Engineer: The target is a carrier domain-containing protein from Bacteroidota, possibly just one domain of it: MKNQIIEQIRENLLEIIPELEGKIISNDEKLSDIGANSIDRAELIALTLEQLEKEIPRIELAGAQTINELAELIAEK

The starting antibody Fv, with heavy (HC) and light (LC) chains each numbered sequentially, is: VH: EVQLQQSGAELVRPGASVKLSCTASGFRFRFTLLHWVKQRPEQGLEWIGRINSNFGIKRYAPKFQDKATITADTSSNTAYLQLSSLTSEDTAVYYCTRQVYKRFTYLYYWGQGTTLTVSS VL: DIQMTQTTSSLSASLGDRVTISCRASQDISNYLNWYQQKPDGTVKLLIYYASSLQSGVPSRFSGSGSGTDYSLTISNLEQEDIATYFCQQEKGRTPTFGGGTKLEIK

A model of the two together, with the target as the first chain:
Amino acid sequence: MKNQIIEQIRENLLEIIPELEGKIISNDEKLSDIGANSIDRAELIALTLEQLEKEIPRIELAGAQTINELAELIAEK
Amino acid sequence: EVQLQQSGAELVRPGASVKLSCTASGFRFRFTLLHWVKQRPEQGLEWIGRINSNFGIKRYAPKFQDKATITADTSSNTAYLQLSSLTSEDTAVYYCTRQVYKRFTYLYYWGQGTTLTVSS
Amino acid sequence: DIQMTQTTSSLSASLGDRVTISCRASQDISNYLNWYQQKPDGTVKLLIYYASSLQSGVPSRFSGSGSGTDYSLTISNLEQEDIATYFCQQEKGRTPTFGGGTKLEIK
């Protein structure tokens, strides 16, 4: 379910980037603009897929630039 | 800062079932993986399984798939371990642990353990 | 599953000693290894994570080392409060697994 995946991604971002605590984060904001570098994004994907018990090749998620886009791709696959 | 409070010791008869509890405080219970671990003196520590209550997704070690049922209640921040068809081999201390992400690895925070005695 | 072996199940040492507890994995675990202290009352505390990183609040006399399949926990200047059982645990695989533990006693 996309909304539950969005919530999980948001919590995982706080675990990966504690400096985001207390900040207002839009689901349509680019992850790079939020402050997630390429390593942070790879960790976010890996952690979220582990929690879902899903195996999705990273290349299939590479086009997602926002929390919404990432959640949508994960929910589809 | 992170605390897991486990239910008290249990004395049960063979063939019965028991439900152990683990109540979390100081973290977002719904969004973390919570694990159960069994400890017997001569068998060491064995991983039973884990739950993510946001998705309701559980994973069990193959040895425990027909023995254990892990559930959670997000409204009370409580995870449960139910053990069925108890035998003397189920006599052990059972721990819950919380998985916390830290760059490149995971940290595990442990409850105090619950002693289960199955008297034959 | 990745098997973790602590060949020494019990170890006796004197106060002030330096002790080393060994742990071996059945395959490379790439430093995804933690060390725990279990006190006689059953309380379990994380000491070392990622093979060599000291957890906050843990005395500096504890240290971890190793790589690949072979890892060690070292306790320098042994103190009475260090009476405990020490476990290694890997998190490289999908199922976390544990060593059999090393019980440390002060003689």

Analyst: Every structure and outcome here is a computed prediction, and no binding has been measured.

Engineer: What do HC Arg30Gln, Asn54Gln and Tyr101Asn do?

Analyst: They are predicted to weaken binding. HC Arg30 gives up its salt bridge to target Glu7, and Gln54 hydrogen-bonds to that glutamate in place of target Gln8. HC Tyr101 packs against target Ile16, Glu43 and Leu47, whereas the smaller asparagine keeps only Leu47. New hydrogen bonds elsewhere apparently don't compensate.

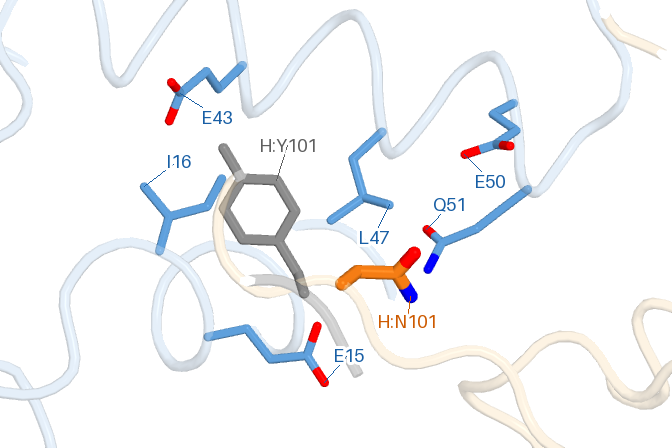
HC Tyr101Asn near target Ile16, Glu43 and Leu47, with the old side chain gray, the new orange and target residues blue. The close-ups each come from a single predicted structure, whose polar contacts are dashed; the text follows the consensus of the predictions, so the two can differ.

Engineer: What about HC Asn54Ile and Arg103Phe with LC Arg94Tyr?

Analyst: Predicted binding is far weaker, with no reliable pose. In the baseline, HC Asn54 hydrogen-bonds to target Gln4 and Gln8, HC Arg103 pairs with target Asp40 and Glu43, and LC Arg94 with target Glu55. Uncharged replacements cannot form those salt bridges.

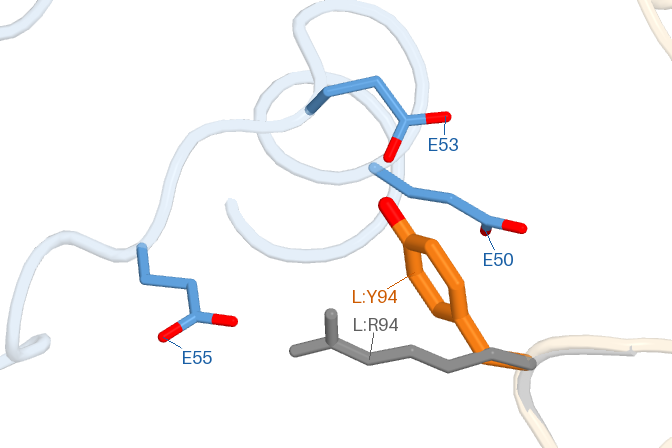
LC Arg94Tyr near target Glu53 and Glu55, overlaid on the baseline pose.

Engineer: And HC Leu33Tyr, Asn54Gly and Phe104Trp?

Analyst: These are expected to hurt badly, and the model cannot place the antibody confidently. Glycine lacks HC Asn54's bonding amide, and tyrosine may crowd target Gln51, where HC Leu33 rests. HC Phe104 only grazes target Glu43 to begin with.

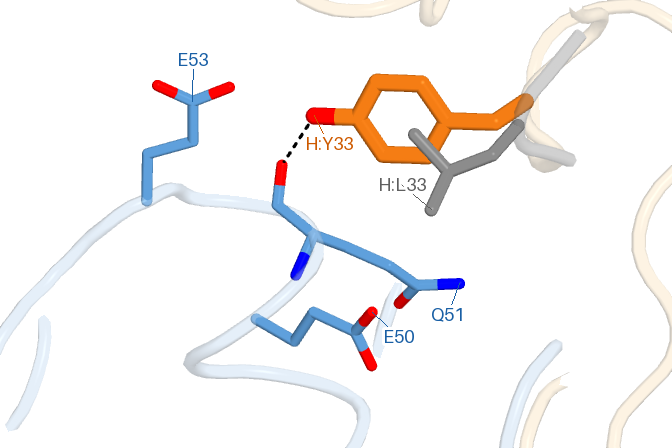
HC Leu33Tyr near target Glu50 and Gln51.

Engineer: Suppose HC Asn54Gly comes with Leu33Glu.

Analyst: The pair is predicted to bind much more weakly, without a dependable pose. Besides removing the amide, it puts a negative charge near target Glu50, which could repel it.

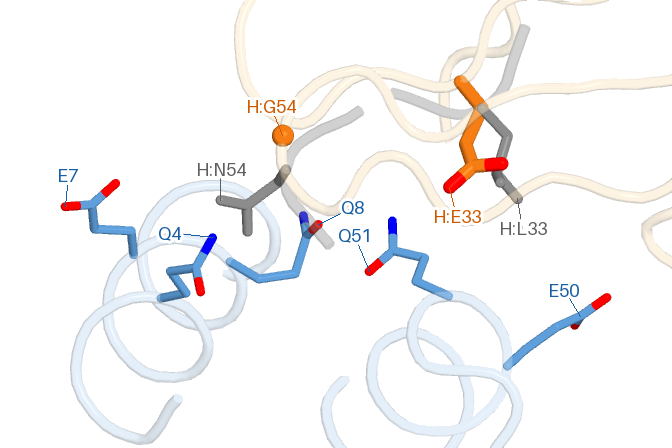
HC Asn54Gly and Leu33Glu with target Gln4, Gln8, Glu50 and Gln51.

Engineer: How do HC Phe31Tyr, Asn52His and Tyr106Leu fare?

Analyst: Expect them to hurt severely; no convincing complex emerges. HC Phe31 lies against target Glu7, Gln8 and Glu11, HC Asn52 hydrogen-bonds to that same Gln8, and HC Tyr106 covers target Leu47. Larger side chains around Gln8 may not fit.

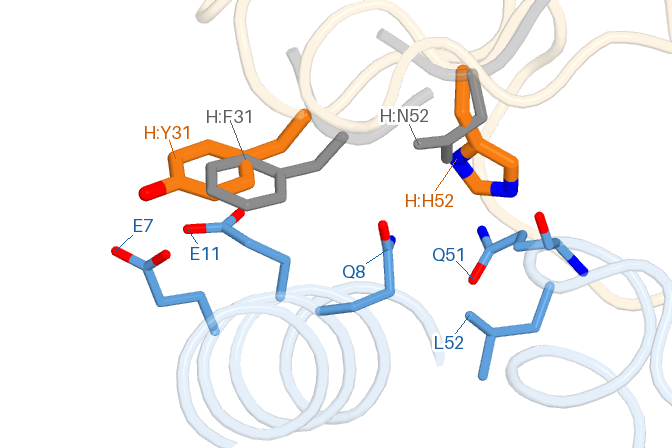
HC Phe31Tyr and Asn52His near target Gln8 and Glu11, overlaid on the baseline pose.

Engineer: This trial has HC Leu33Asn and Phe55His with LC Arg94Gln.

Analyst: It is predicted to bind far more weakly, and its placement is uncertain. HC Phe55 sits on a partly hydrophobic patch of target Gln4, Ile5, Gln8, Gln51 and Leu52, which may suit polar histidine poorly. HC 33 also turns polar, and LC 94 loses its charge.

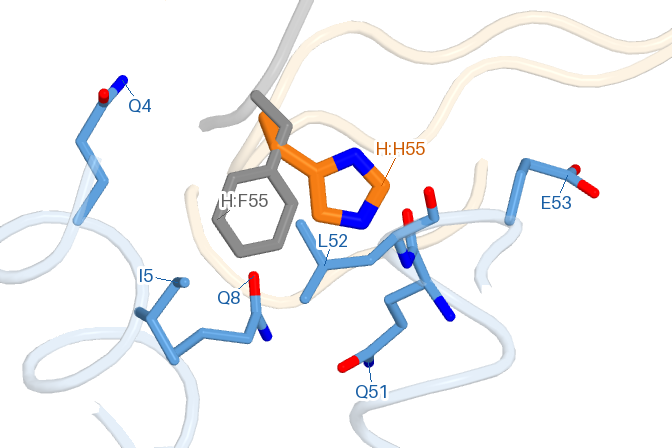
HC Phe55His near target Ile5 and Leu52, overlaid on the baseline pose.

Engineer: What about HC Arg28Lys and Phe55Leu with LC Pro96Tyr?

Analyst: That variant is predicted to bind more tightly and becomes the baseline. HC Lys28 preserves the salt bridge to target Glu11, while HC Leu55 keeps just target Gln4 and Leu52. LC Tyr96 hydrogen-bonds to target Glu50, where proline made no lasting contact, and HC Gln99 does too. Those bonds may contribute, but no edit is isolated.

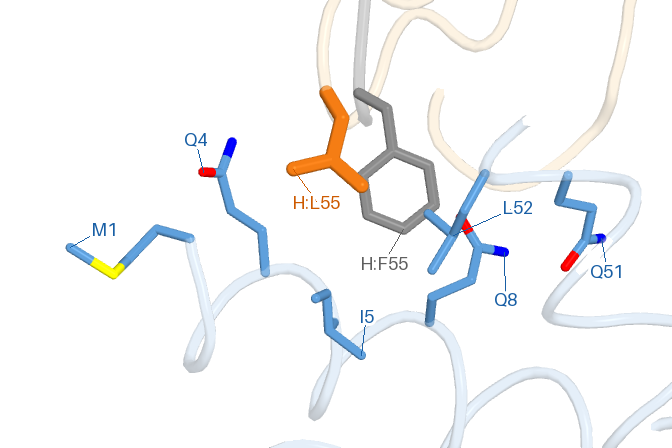
HC Phe55Leu with target Gln4, Ile5 and Leu52.

Engineer: And HC Arg30Asn, Phe31Ser and Arg103Tyr?

Analyst: They are expected to hurt greatly, leaving no trustworthy pose. Asparagine cannot replace HC Arg30's salt bridge to target Glu7, and serine offers little of HC Phe31's packing surface. HC Arg103 only brushes target Glu43 in this baseline.

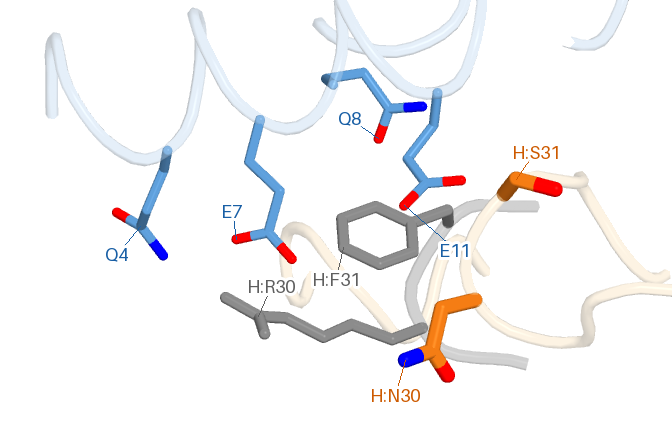
HC Phe31Ser and Arg30Asn with target Glu7, Gln8 and Glu11.

Engineer: What comes of HC Thr105Pro with LC Ser53Asn and Arg94Tyr?

Analyst: Predicted binding is about unchanged, so the baseline stays. LC Tyr94 keeps arginine's packing against target Glu55 but drops its hydrogen bond to the target Lys54 backbone. HC 105 remains marginal, and LC 53 stays clear of the target.

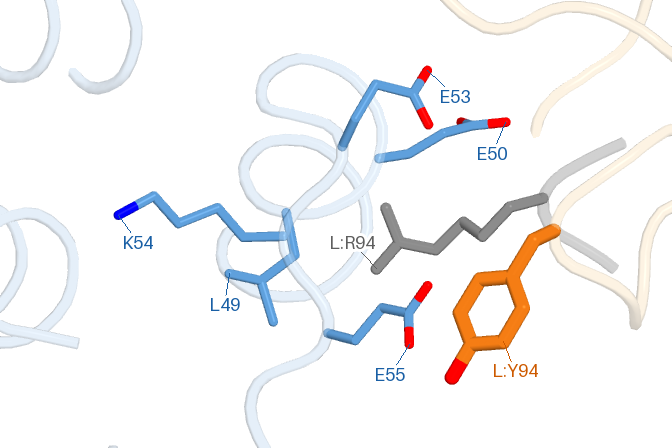
LC Arg94Tyr near target Lys54 and Glu55.

Engineer: And HC Leu33Val and Arg103Ser with LC Tyr32Lys?

Analyst: They are expected to make little difference and aren't kept. HC Val33 withdraws from target Glu50 and only skims Gln51, while HC Ser103 gains a hydrogen bond to target Glu43. LC 32 makes no stable contact either way. Gains and losses may cancel.

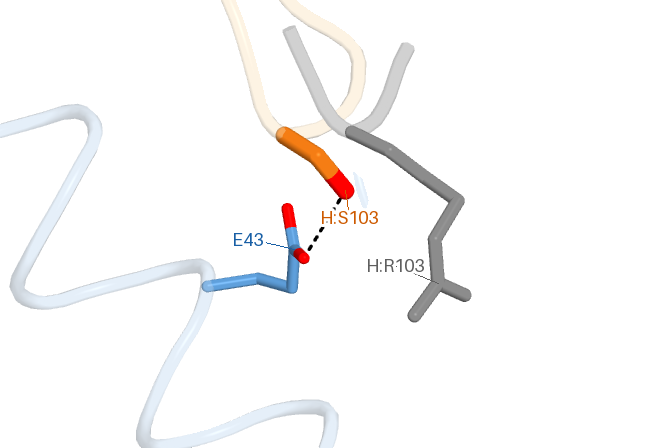
HC Arg103Ser beside target Glu43, with the old binder overlaid on the new pose.

Engineer: What if HC Leu33Val and Thr105Pro join LC Gly93Asp?

Analyst: That combination is expected to help, and all three carry forward. HC Val33 again loses packing, but HC Pro105 settles against target Glu50, which threonine only grazed. HC Arg50 gains a hydrogen bond to that glutamate's backbone, and HC Leu55 reaches target Ile5 and Gln8. LC Asp93 has no steady contact, so its role is unexplained.

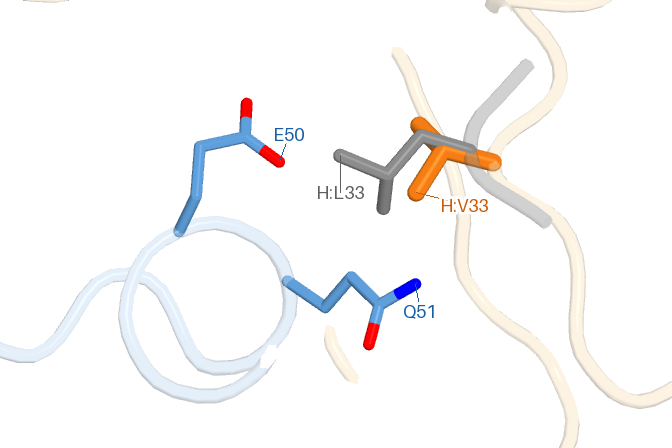
HC Leu33Val near target Glu50 and Gln51.

Engineer: How about HC Lys28His, Asn54His and Ile57Ser?

Analyst: Binding is predicted to be much weaker. HC His28 makes only a hydrogen bond where lysine formed a salt bridge with target Glu11. HC His54 trades target Gln8 for Glu7, and HC Ser57 swaps packing on target Glu53 for a bond to the Gln51 backbone. New hydrogen bonds seem a poor substitute for the originals.

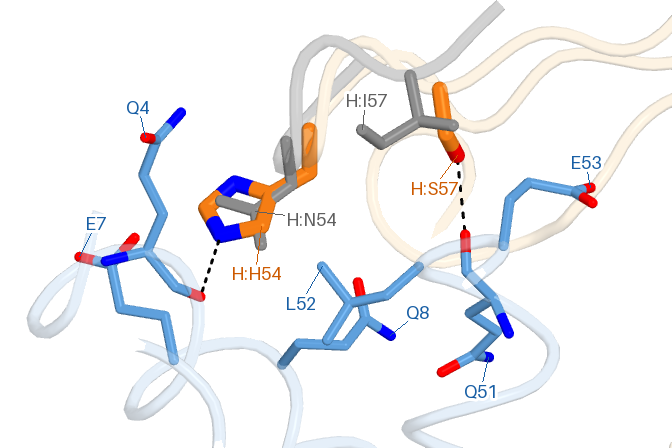
HC Asn54His and Ile57Ser with target Glu7, Gln8, Gln51 and Glu53.

Engineer: And HC Arg50Leu, Asn54Met and Tyr101Asn?

Analyst: These should hurt heavily, by the prediction, which finds no firm pose. Leucine cannot make HC Arg50's salt bridges to target Glu50 and Glu53. Methionine lacks HC Asn54's amide, and HC 101 loses the ring now lying on target Ala46, Leu47 and Glu50.

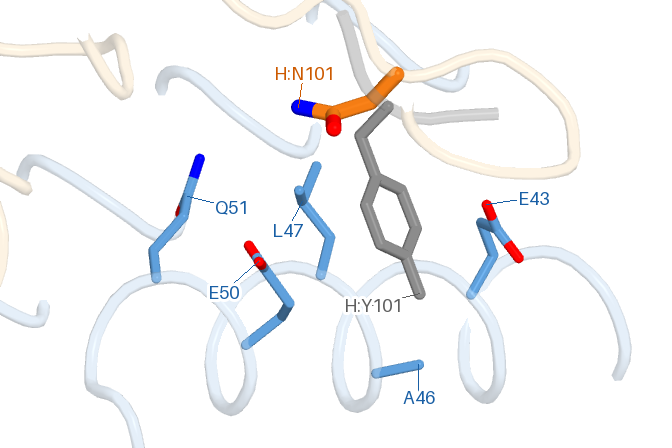
HC Tyr101Asn near target Ala46, Leu47 and Glu50, overlaid on the baseline pose.

Engineer: What do HC Phe31Val, Arg59Val and Tyr101Phe give?

Analyst: Far weaker predicted binding, with the pose unresolved. HC 31 loses its ring, and HC 59 the charge that pairs with target Glu53. HC 101 sheds only a hydroxyl, though its share can't be separated.

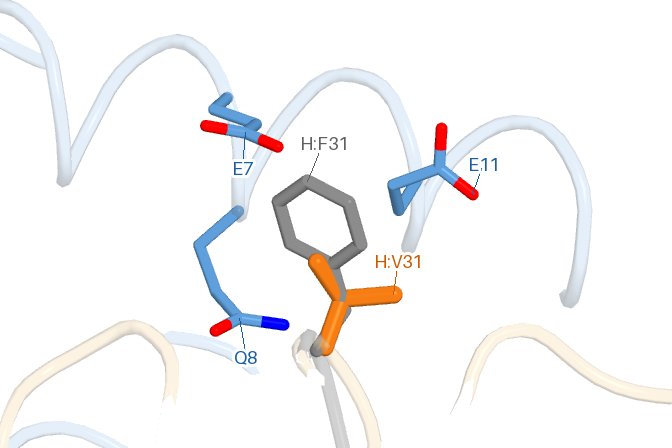
HC Phe31Val with target Glu7, Gln8 and Glu11.

Engineer: And HC Tyr101Arg with LC Arg94Tyr?

Analyst: The pair is expected to hurt a lot. HC Arg101 merely skims target Leu47, abandoning tyrosine's packing. LC Tyr94 actually gains contact, packing against target Glu50 and Glu53 and bonding to the Lys54 backbone. Since it was tolerated in an earlier baseline, the lost HC ring is the likelier cause.

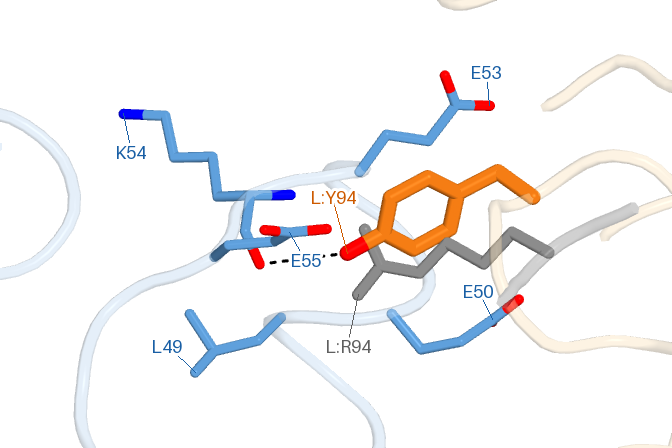
LC Arg94Tyr with target Glu50, Glu53 and Lys54.

Engineer: What happens with HC Gly56Asp and Arg103Ser?

Analyst: Tighter binding is predicted, and both enter the baseline. HC Ser103 keeps arginine's backbone hydrogen bond to target Glu43 and adds one through its hydroxyl. HC Tyr101 now packs against that glutamate too, and LC Arg94 pairs with target Glu55. HC Asp56 makes no lasting contact, yet serine came with no gain earlier, so credit is uncertain.

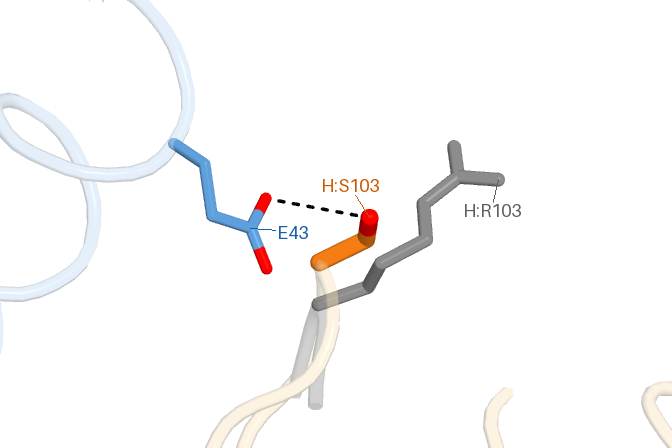
HC Arg103Ser beside target Glu43.

Engineer: How do HC Val33Ile, Arg59Asp and Arg98Tyr do?

Analyst: They are predicted to bind far more weakly, with no credible pose. HC Arg59 and Arg98 form salt bridges to target Glu53 and Glu15; both charges go, and aspartate probably repels Glu53. HC 33 also grows slightly beside target Gln51.

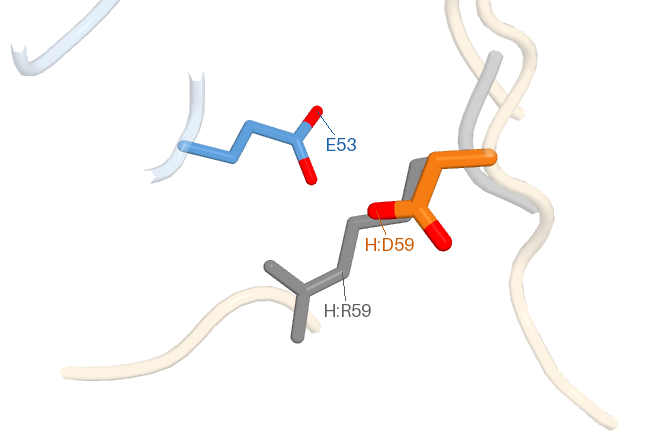
HC Arg59Asp near target Glu53, overlaid on the baseline pose.

Engineer: And HC Gln99Tyr with Ser103His?

Analyst: Those are expected to hurt substantially. HC Tyr99 keeps the hydrogen bond to target Glu50 and adds packing, while HC His103 still bonds to target Glu43 but loses the backbone hydrogen bond. Crowding is possible, but the contacts don't explain so large a drop.

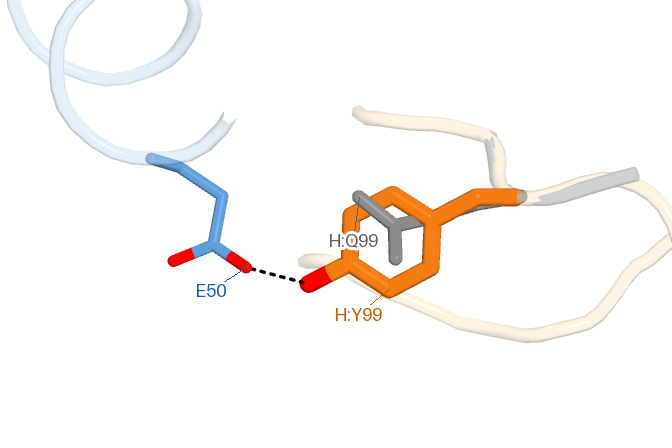
HC Gln99Tyr beside target Glu50.

Engineer: Which design comes out best?

Analyst: The one carrying HC Arg28Lys, Leu33Val, Phe55Leu, Gly56Asp, Arg103Ser and Thr105Pro with LC Gly93Asp and Pro96Tyr. It has a confident modelled interface and is predicted to bind far more tightly than the start.

Its sequence is: VH: EVQLQQSGAELVRPGASVKLSCTASGFKFRFTVLHWVKQRPEQGLEWIGRINSNLDIKRYAPKFQDKATITADTSSNTAYLQLSSLTSEDTAVYYCTRQVYKSFPYLYYWGQGTTLTVSS VL: DIQMTQTTSSLSASLGDRVTISCRASQDISNYLNWYQQKPDGTVKLLIYYASSLQSGVPSRFSGSGSGTDYSLTISNLEQEDIATYFCQQEKDRTYTFGGGTKLEIK

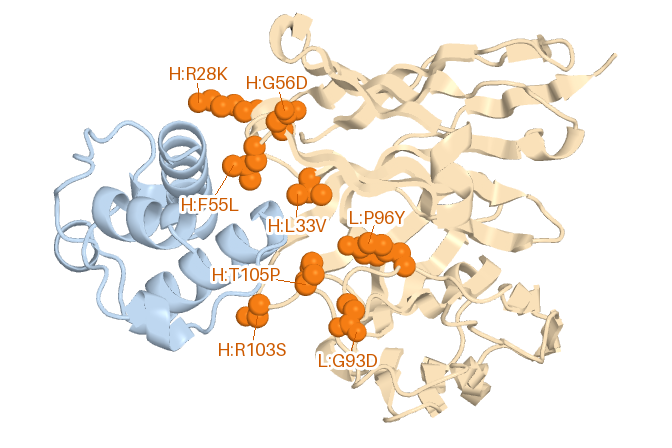
The final complex, with the target pale blue, the binder pale orange and side chains that differ from the start as orange spheres.

Engineer: What does this target want from a binder?

Analyst: The predictions favor positive charges facing its glutamates: HC Lys28 at target Glu11, HC Arg30 at Glu7, HC Arg98 at Glu15, HC Arg50 at Glu50 and Glu53, and HC Arg59 at Glu53. LC Arg94 pairs with target Glu55 but seems more replaceable.

They also favor aromatic rings at HC Phe31 and Tyr101, lying against the target's helices, and hydrophobic HC Leu55 and Ile57 around target Leu52. Compact polar side chains supply the hydrogen bonds: HC Asn52 and Asn54 to target Gln8, HC Gln99 to target Glu50, and HC Ser103 to target Glu43. Small, nonpolar HC Val33 and Pro105 fit against target Gln51 and Glu50.

The predictions disfavor replacing HC Phe31, Asn54 or Tyr101, stripping the HC charges that pair with glutamates, putting rings at HC 103, or making HC 33 aromatic or polar. Because edits always come in groups, each single-position preference remains an inference.